# Side-chain swaps in a nanobody against 3-deoxy-D-manno-octulosonic acid kinase

The target was 3-deoxy-D-manno-octulosonic acid kinase from Pasteurellaceae.

Target sequence: MTALLQTQKLAGETWQQIGRLIRQLHDLQICHTDLNAHNILVQHTEAKQKCWLLDFDKCGEKSGNFWKAENLTRLHRSFVKETKRMKIQFTEQNWAELMSGYHQNFNKKDK

Starting nanobody, numbered sequentially rather than by an antibody scheme: QVQLVESGGGLVQAGGSLRLSCAASGSIYRIDIMGWYRQAPGKQRDFLAVIFSSGSTEYADSVKGRFTISRDNAKNTAYLQMNSLKVEDTAVYYCAALDRGEIYTTYWGQGTQVTVSS

Predicted structure:
Amino acid sequence: MTALLQTQKLAGETWQQIGRLIRQLHDLQICHTDLNAHNILVQHTEAKQKCWLLDFDKCGEKSGNFWKAENLTRLHRSFVKETKRMKIQFTEQNWAELMSGYHQNFNKKDK
Amino acid sequence: QVQLVESGGGLVQAGGSLRLSCAASGSIYRIDIMGWYRQAPGKQRDFLAVIFSSGSTEYADSVKGRFTISRDNAKNTAYLQMNSLKVEDTAVYYCAALDRGEIYTTYWGQGTQVTVSS
């Protein structure tokens, strides 16, 4: 996704979709140990955008909840870093949109 | 929409084996992740094993070496082979799947009871 962000902005819904994807991994107790802007692929089609996560073989299980915030913090720092390094089109509003998507399904836990 | 149905649970003596199945059906696009979880009464749901579409697997330390996850992509089915069962393995076992669909969506099964007696 970093290459795409060098030339265009993503819609707020696409940022929310990224947040939702990460939330679903976290709800499955799956931690991507190298979660960063480079490991998220965005497929742009005429009607919609879909996001994918790369390098699933760098995923592992973790118990509890404290690692989830750290995982998101590392991702946030990755986007901020690439804004300077690769001139990606990312703002703190886009991060807020991502976090909105992450929290959308917070109350939909299966018991 | 995707539906997951677990089967293969039941009563087994300690030291025995069971094989669980989780069949996915419905409007499946591409299931990237299938996993097995369990919940004993009064406890949080525990991660057991996950298999990715690549074939890569991860296991909880508590079951590594005893449990084996596999999948049949043609049938959209995951399996959990459970060997050397212990009384503490007694729980409801749940299957989960992450499907790409229009957006990534996680589906959970209804659960199947596994009871290990001494």

All structures and binding outcomes described here were computational predictions, and none was measured.

## Arg100Ile, Ile103Gln and Thr105Ser

This CDR3 variant greatly underperformed the starting design in silico. Originally, Arg100 lay against target Trp52, Ile103 rested on target Arg20, and Thr105 only grazed the target. The variant could not be placed reliably, so its contacts offered no explanation, and the starting design remained the incumbent.

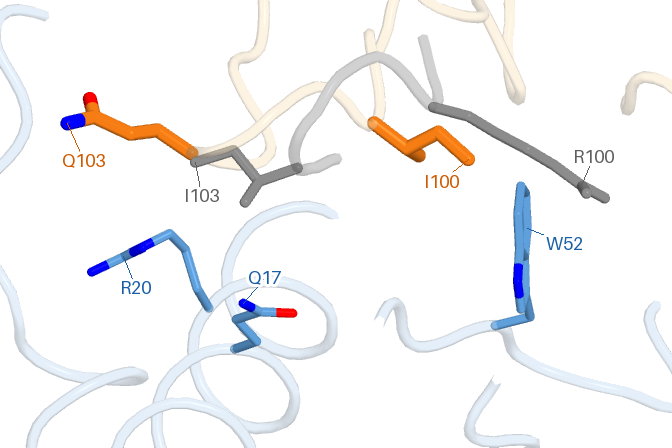
Arg100Ile and Ile103Gln near target Gln17, Arg20 and Trp52, with old side chains gray, new ones orange and target residues blue. These views use one predicted model apiece and draw its polar contacts as dashes; the text follows the consensus of the predictions, so the two can differ.

## Glu58Arg and Arg100Phe

These swaps were predicted to improve binding. In CDR2, Glu58 had simply rested against target Gly60, whereas Arg58 hydrogen-bonded to the backbone of target Asp57 and Cys59. Arginine can donate hydrogen bonds to carbonyls, and its charge plausibly suited the acidic neighborhood. In CDR3, Phe100 kept the contact with target Trp52, reached target Leu21 and made a backbone hydrogen bond to target Lys50. Either swap could have helped, and both entered the new incumbent.

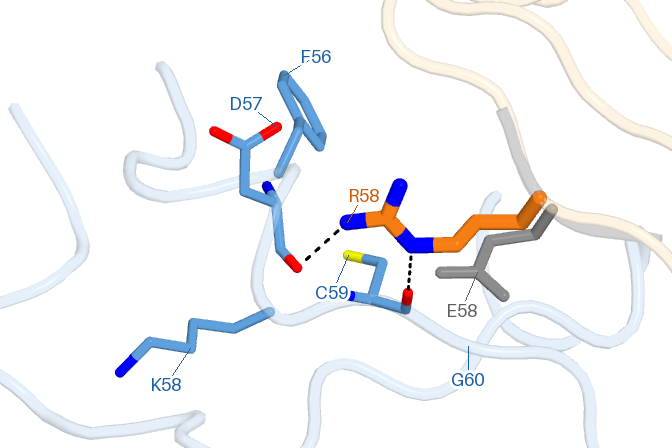
Glu58Arg beside target Phe56, Asp57, Lys58, Cys59 and Gly60.

## Ser56Gly and Phe100Asn

Computed binding stayed about level with this pair. Glycine removed the CDR2 hydroxyl that had hydrogen-bonded to target Asp57. Asn100 gave up target Leu21 but still met target Trp52 and hydrogen-bonded to target Lys50. Neither the hydroxyl nor the ring seemed indispensable, although opposing effects could have cancelled. The incumbent was kept.

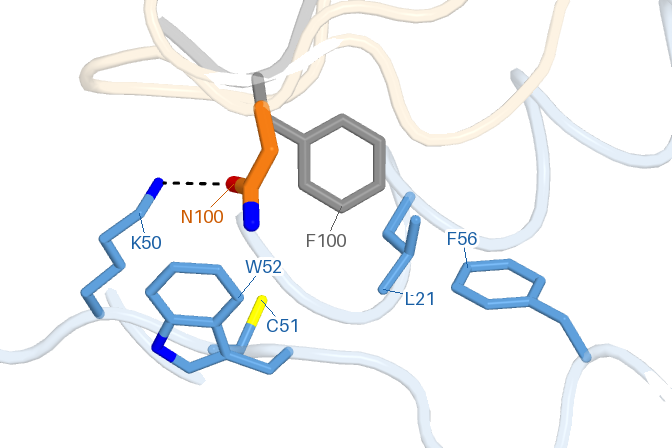
Phe100Asn among target Leu21, Lys50, Cys51, Trp52 and Phe56.

## Arg30Ser, Ala96Ile and Phe100Asn

This variant performed much like the incumbent in silico. In CDR1, shortening Arg30 to serine left only a glancing contact with target Trp52. At the base of CDR3, isoleucine settled against target Leu28, which alanine had hardly reached. Asn100 again kept target Trp52 and lost Leu21. Gains and losses may have balanced, and nothing was carried forward.

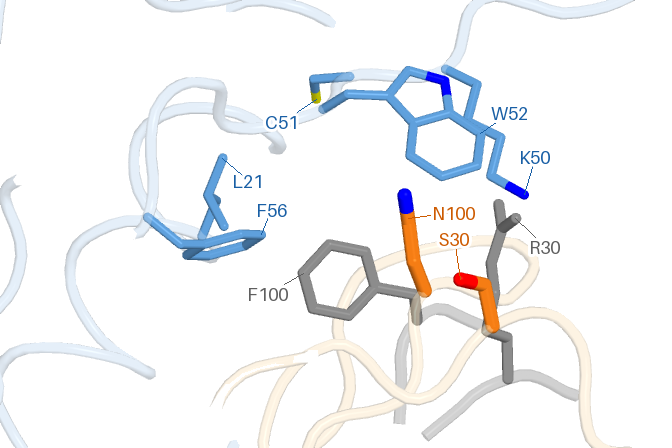
Phe100Asn and Arg30Ser with target Leu21, Lys50, Cys51, Trp52 and Phe56.

## Tyr29Gly, Arg30Ser and Phe100Asn

With these swaps, the nanobody was expected to be a much stronger binder. Ser30 held the contact with target Trp52, while Asn100 lay against the same ring and hydrogen-bonded to the backbone of target Cys51, a good use of an amide beside a strand. Binder Asp32, Phe52 and Ile103 gained contacts with target Phe56, Ile30 and Gln17, respectively.

Neither tyrosine nor glycine at CDR1 position 29 touched the target steadily. Yet the previous variant differed only in having Tyr29 and Ile96, so glycine may have helped indirectly by letting the loop settle. All three swaps passed into the new incumbent.

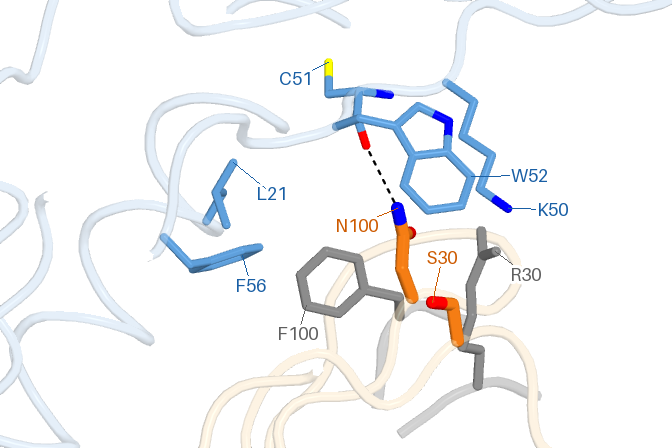
Phe100Asn and Arg30Ser near target Leu21, Lys50, Cys51, Trp52 and Phe56.

## Leu98Phe and Ile103Tyr

Computed binding went down sharply with these CDR3 swaps. Phe98 added target Leu21 to leucine's contact with target Gln24. Tyr103 made a backbone hydrogen bond to target Arg20 but lost isoleucine's packing against that residue and Gln17. Binder Ser30, Ile33 and Phe52 also shed contacts, suggesting that the added bulk had shifted the interface. The incumbent stood.

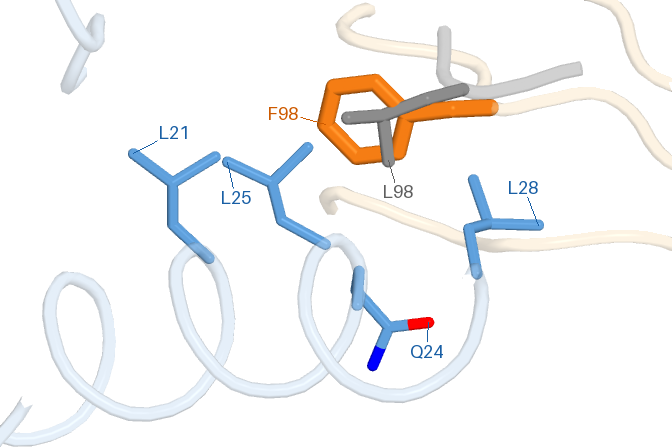
Leu98Phe facing target Leu21, Gln24, Leu25 and Leu28.

## Phe52Trp and Thr106Asp

This pair was predicted to impair binding severely and was discarded. In CDR2, Phe52 had covered target Ile30, Phe56 and Cys59. In CDR3, Thr106 had hydrogen-bonded to target Gln24 and leaned on Leu28. No dependable binding geometry emerged for the variant. Tryptophan may have been too large, or aspartate poorly suited to a spot beside leucine.

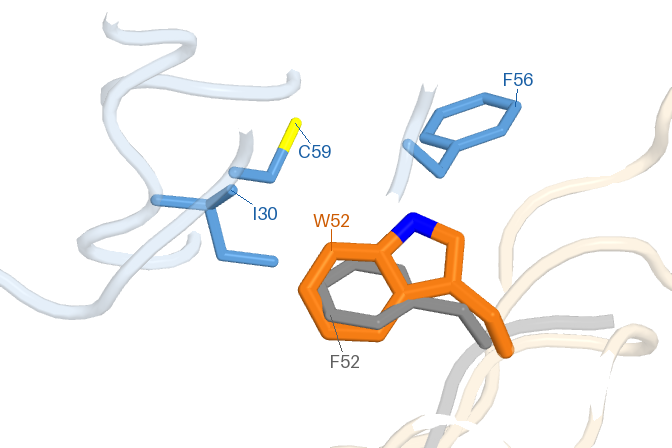
Phe52Trp near target Ile30, Phe56 and Cys59, with the variant laid onto the earlier design's pose.

## Ser30Arg and Asn100Arg

Restoring both original arginines was expected to reduce affinity. Arg30 lost steady contact with the target, and Arg100 kept target Trp52 but not the hydrogen bond to the Cys51 backbone. Binder Gly101 and Tyr104 also lost hydrogen bonds to target Lys50 and Leu53. The long cationic side chains probably fitted this strand less well in the current setting, and the incumbent kept its smaller residues.

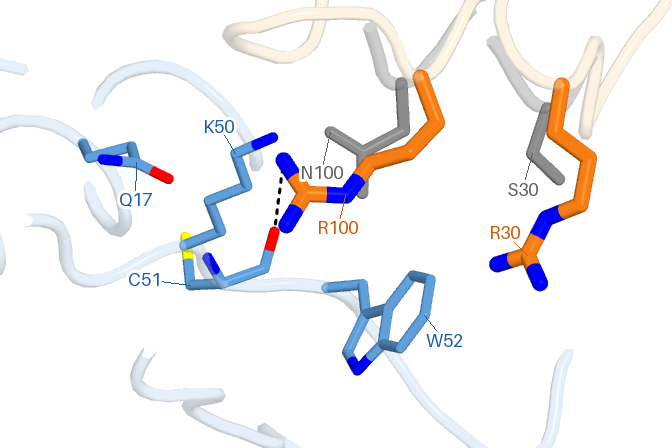
Asn100Arg and Ser30Arg beside target Gln17, Lys50, Cys51 and Trp52.

## Phe52Tyr and Ile103Pro

This variant fell far below the incumbent in silico and was dropped. Tyr52 retained target Phe56 and Cys59 but lost Ile30, and Pro103 retained target Arg20 but lost Gln17. Binder Asn100 no longer bonded to the target Cys51 backbone. A hydroxyl may have been unwelcome on the nonpolar patch, or proline may have distorted CDR3.

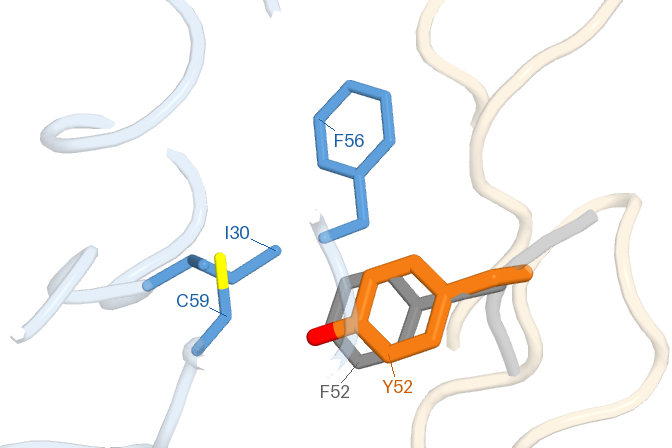
Phe52Tyr against target Ile30, Phe56 and Cys59.

## Asp32Ile and Tyr104His

These swaps were predicted to give a weaker binder. In CDR1, Ile32 touched target Phe56 just as aspartate had. In CDR3, Tyr104 had bridged helix and strand, lying against target Leu21 and Trp52 and hydrogen-bonding to target Gln24 and the Leu53 backbone. Histidine kept Leu21 but lost the rest, bonding instead to target Arg20 and Cys51. The shorter ring apparently spanned the site less well, and the incumbent remained.

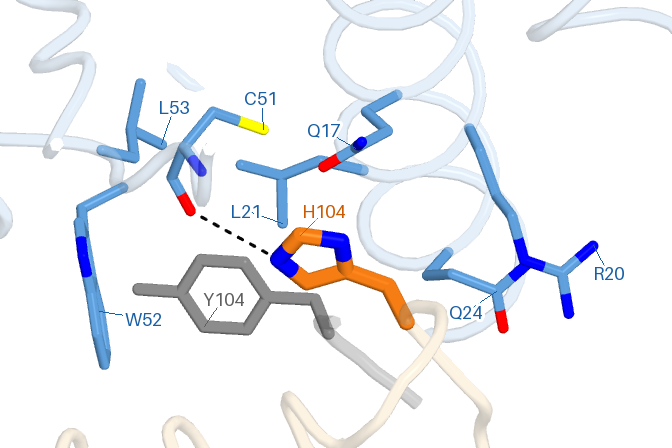
Tyr104His among target Gln17, Arg20, Leu21, Gln24, Cys51, Trp52 and Leu53.

## Ser54Pro, Arg58Ser and Tyr104Arg

Computed binding dropped steeply for this variant, which was set aside. The swaps removed the CDR2 side chains that had hydrogen-bonded to target Asp57 and Cys59, together with the CDR3 ring against target Leu21 and Trp52. The model found no trustworthy placement, and with both loops altered the cause could not be assigned.

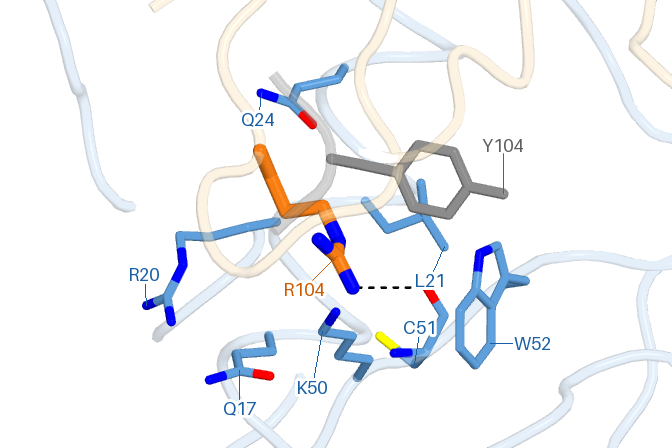
Tyr104Arg with target Gln17, Arg20, Leu21, Gln24, Lys50, Cys51 and Trp52.

## Phe52Leu and Ser56Thr

This CDR2 pair was expected to reduce affinity greatly. Leu52 reached target Phe56 but neither Ile30 nor Cys59, suggesting that hydrophobicity could not substitute for a broad ring. Thr56 only brushed target Asp57, where serine had made a hydrogen bond. Binder Tyr104 also lost its hold on target Trp52 and Leu53. The incumbent was unchanged.

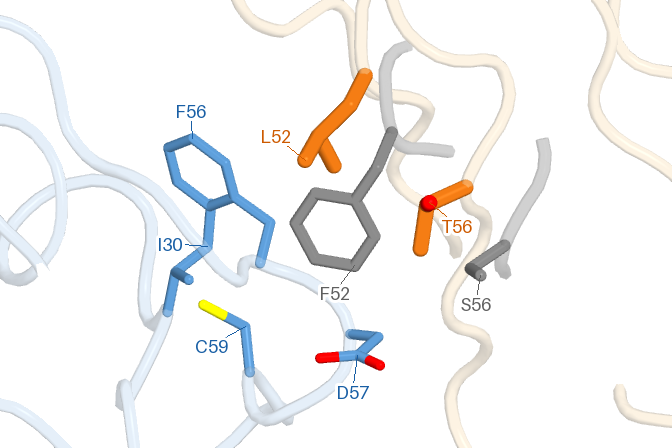
Phe52Leu and Ser56Thr near target Ile30, Phe56, Asp57 and Cys59.

## Arg58Gly and Tyr104Asn

The variant with these swaps underperformed heavily in silico and was not kept. Glycine could not reproduce arginine's hydrogen bonds to the backbone of target Asp57 and Cys59, and asparagine lacked tyrosine's broad surface for target Leu21 and Trp52. Either loss might have mattered, but the modelled complex was too uncertain to tell.

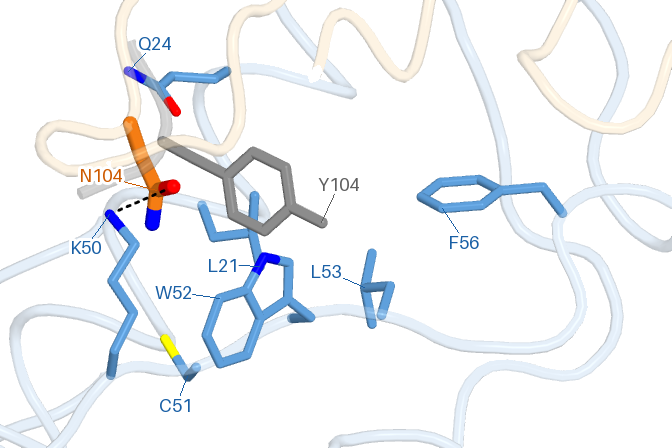
Tyr104Asn beside target Leu21, Gln24, Lys50, Cys51, Trp52, Leu53 and Phe56.

## Ile103Thr and Thr106Asp

These CDR3 swaps were predicted to impair binding drastically, leaving the incumbent in place. Both reduced nonpolar surface facing the target helix, where Ile103 had met target Gln17 and Arg20, and Thr106 had met target Gln24 and Leu28. As with the earlier Asp106 variant, no reliable complex emerged. The repetition cast suspicion on aspartate without isolating it.

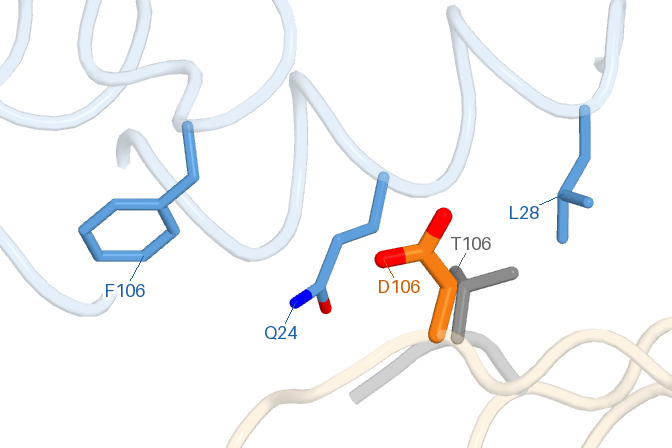
Thr106Asp near target Gln24, Leu28 and Phe106.

## Ile33Phe and Ser56Arg

This pair was expected to leave affinity about the same. In CDR1, Phe33 added target Leu25 and Leu28 to isoleucine's contacts with target Ile30 and Phe56. Arg56 traded serine's bond to target Asp57 for hydrogen bonds to the backbone of target Phe56, Asp57 and Cys59. Binder Arg58 lost its own bonds there, so the arginines seemed to compete for the same acceptors. The incumbent was retained.

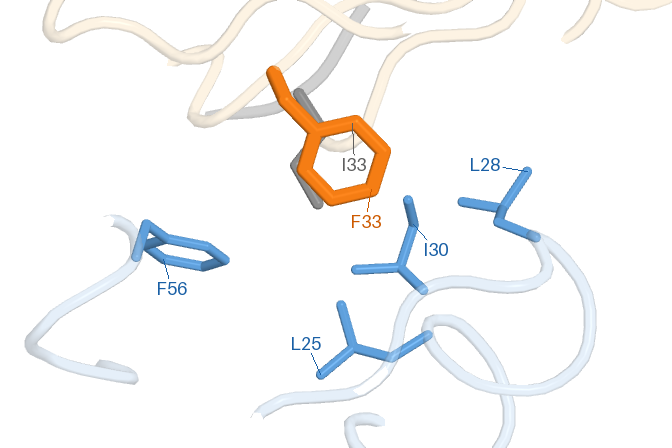
Ile33Phe facing target Leu25, Leu28, Ile30 and Phe56.

## Asp32Gly and Phe52Leu

Computed binding went far down with these swaps, and neither was adopted. Gly32 gave up the contact with target Phe56, while Leu52 again reached only that residue. Binder Ser56 lost its bond to target Asp57, and binder Asp61 came close to the like-charged target Glu61. Thinner packing around target Phe56 may have let the nanobody slip.

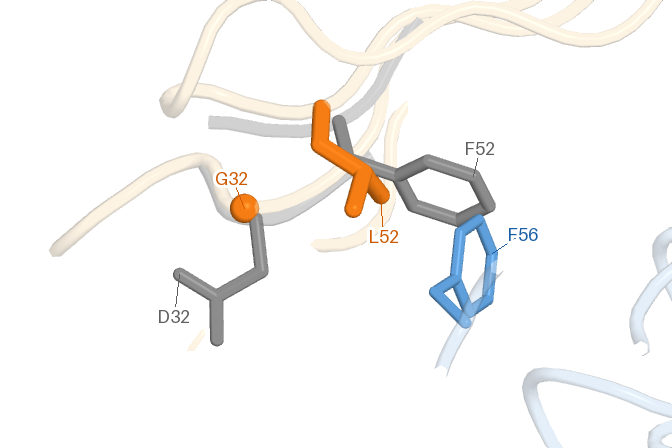
Phe52Leu and Asp32Gly by target Phe56, with the old binder laid onto the new pose.

## Ala96Ile and Leu98Phe

Together, these CDR3 swaps were expected to enhance affinity. Ile96 rested against target Leu28, which alanine had only grazed. Phe98 kept target Gln24 and extended to target Leu25 and Phe56. The larger side chains probably filled this hydrophobic surface better, although binder Phe52 lost target Ile30 and binder Ile103 lost target Arg20.

Ile96 had appeared earlier in a neutral variant and Phe98 in a much poorer one, so their value seemed to depend on the accompanying swaps. Both entered the new incumbent.

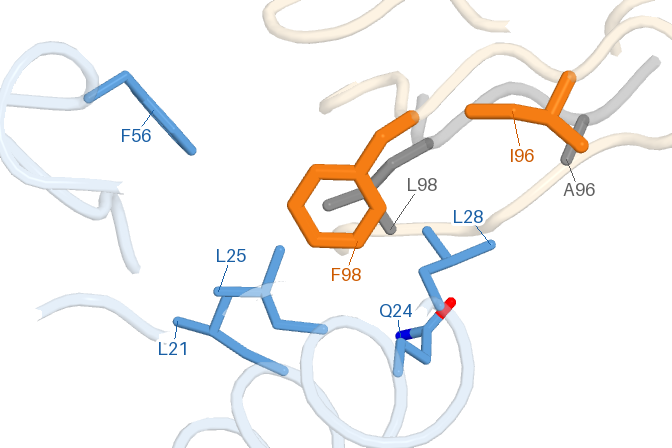
Leu98Phe and Ala96Ile against target Leu21, Gln24, Leu25, Leu28 and Phe56.

## The resulting nanobody

The best design carried Tyr29Gly, Arg30Ser, Glu58Arg, Ala96Ile, Leu98Phe and Arg100Asn. It far outperformed the starting nanobody in silico, with a confidently modelled interface.

Final sequence: QVQLVESGGGLVQAGGSLRLSCAASGSIGSIDIMGWYRQAPGKQRDFLAVIFSSGSTRYADSVKGRFTISRDNAKNTAYLQMNSLKVEDTAVYYCIAFDNGEIYTTYWGQGTQVTVSS

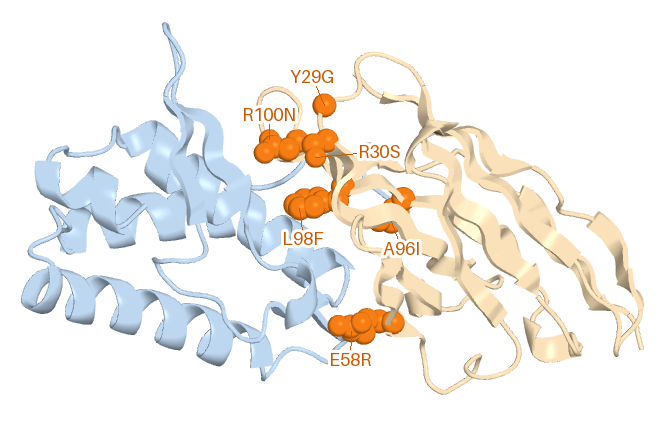
The final complex, with the target pale blue, the binder pale orange and side chains that differ from the start as orange spheres.

## What the predictions favored

Because swaps always came in groups, these preferences were inferences. The predictions favored nonpolar coverage of target Leu25, Leu28, Ile30 and Phe56, supplied by binder Ile33, Phe52, Ile96 and Phe98 with framework Tyr37 and Trp108. Along the target helix, they favored binder Ile103 against Gln17, Tyr104 bridging Leu21 and Trp52, and Thr106 pairing with Gln24.

At the polar edges, they favored hydrogen-bond donors: binder Asn100 toward the target Cys51 backbone, and Arg58, supported by Ser54 and Ser56, around target Asp57. In CDR1, they favored small residues at 29 and 30, with Asp32 kept beside target Phe56.

Every variant that replaced binder Asp32, Phe52, Ile103, Tyr104 or Thr106 was predicted to bind less well, making these the positions to leave alone. The predictions also argued against restoring arginine at both 30 and 100, and showed no net gain when a second arginine at 56 arrived alongside Phe33.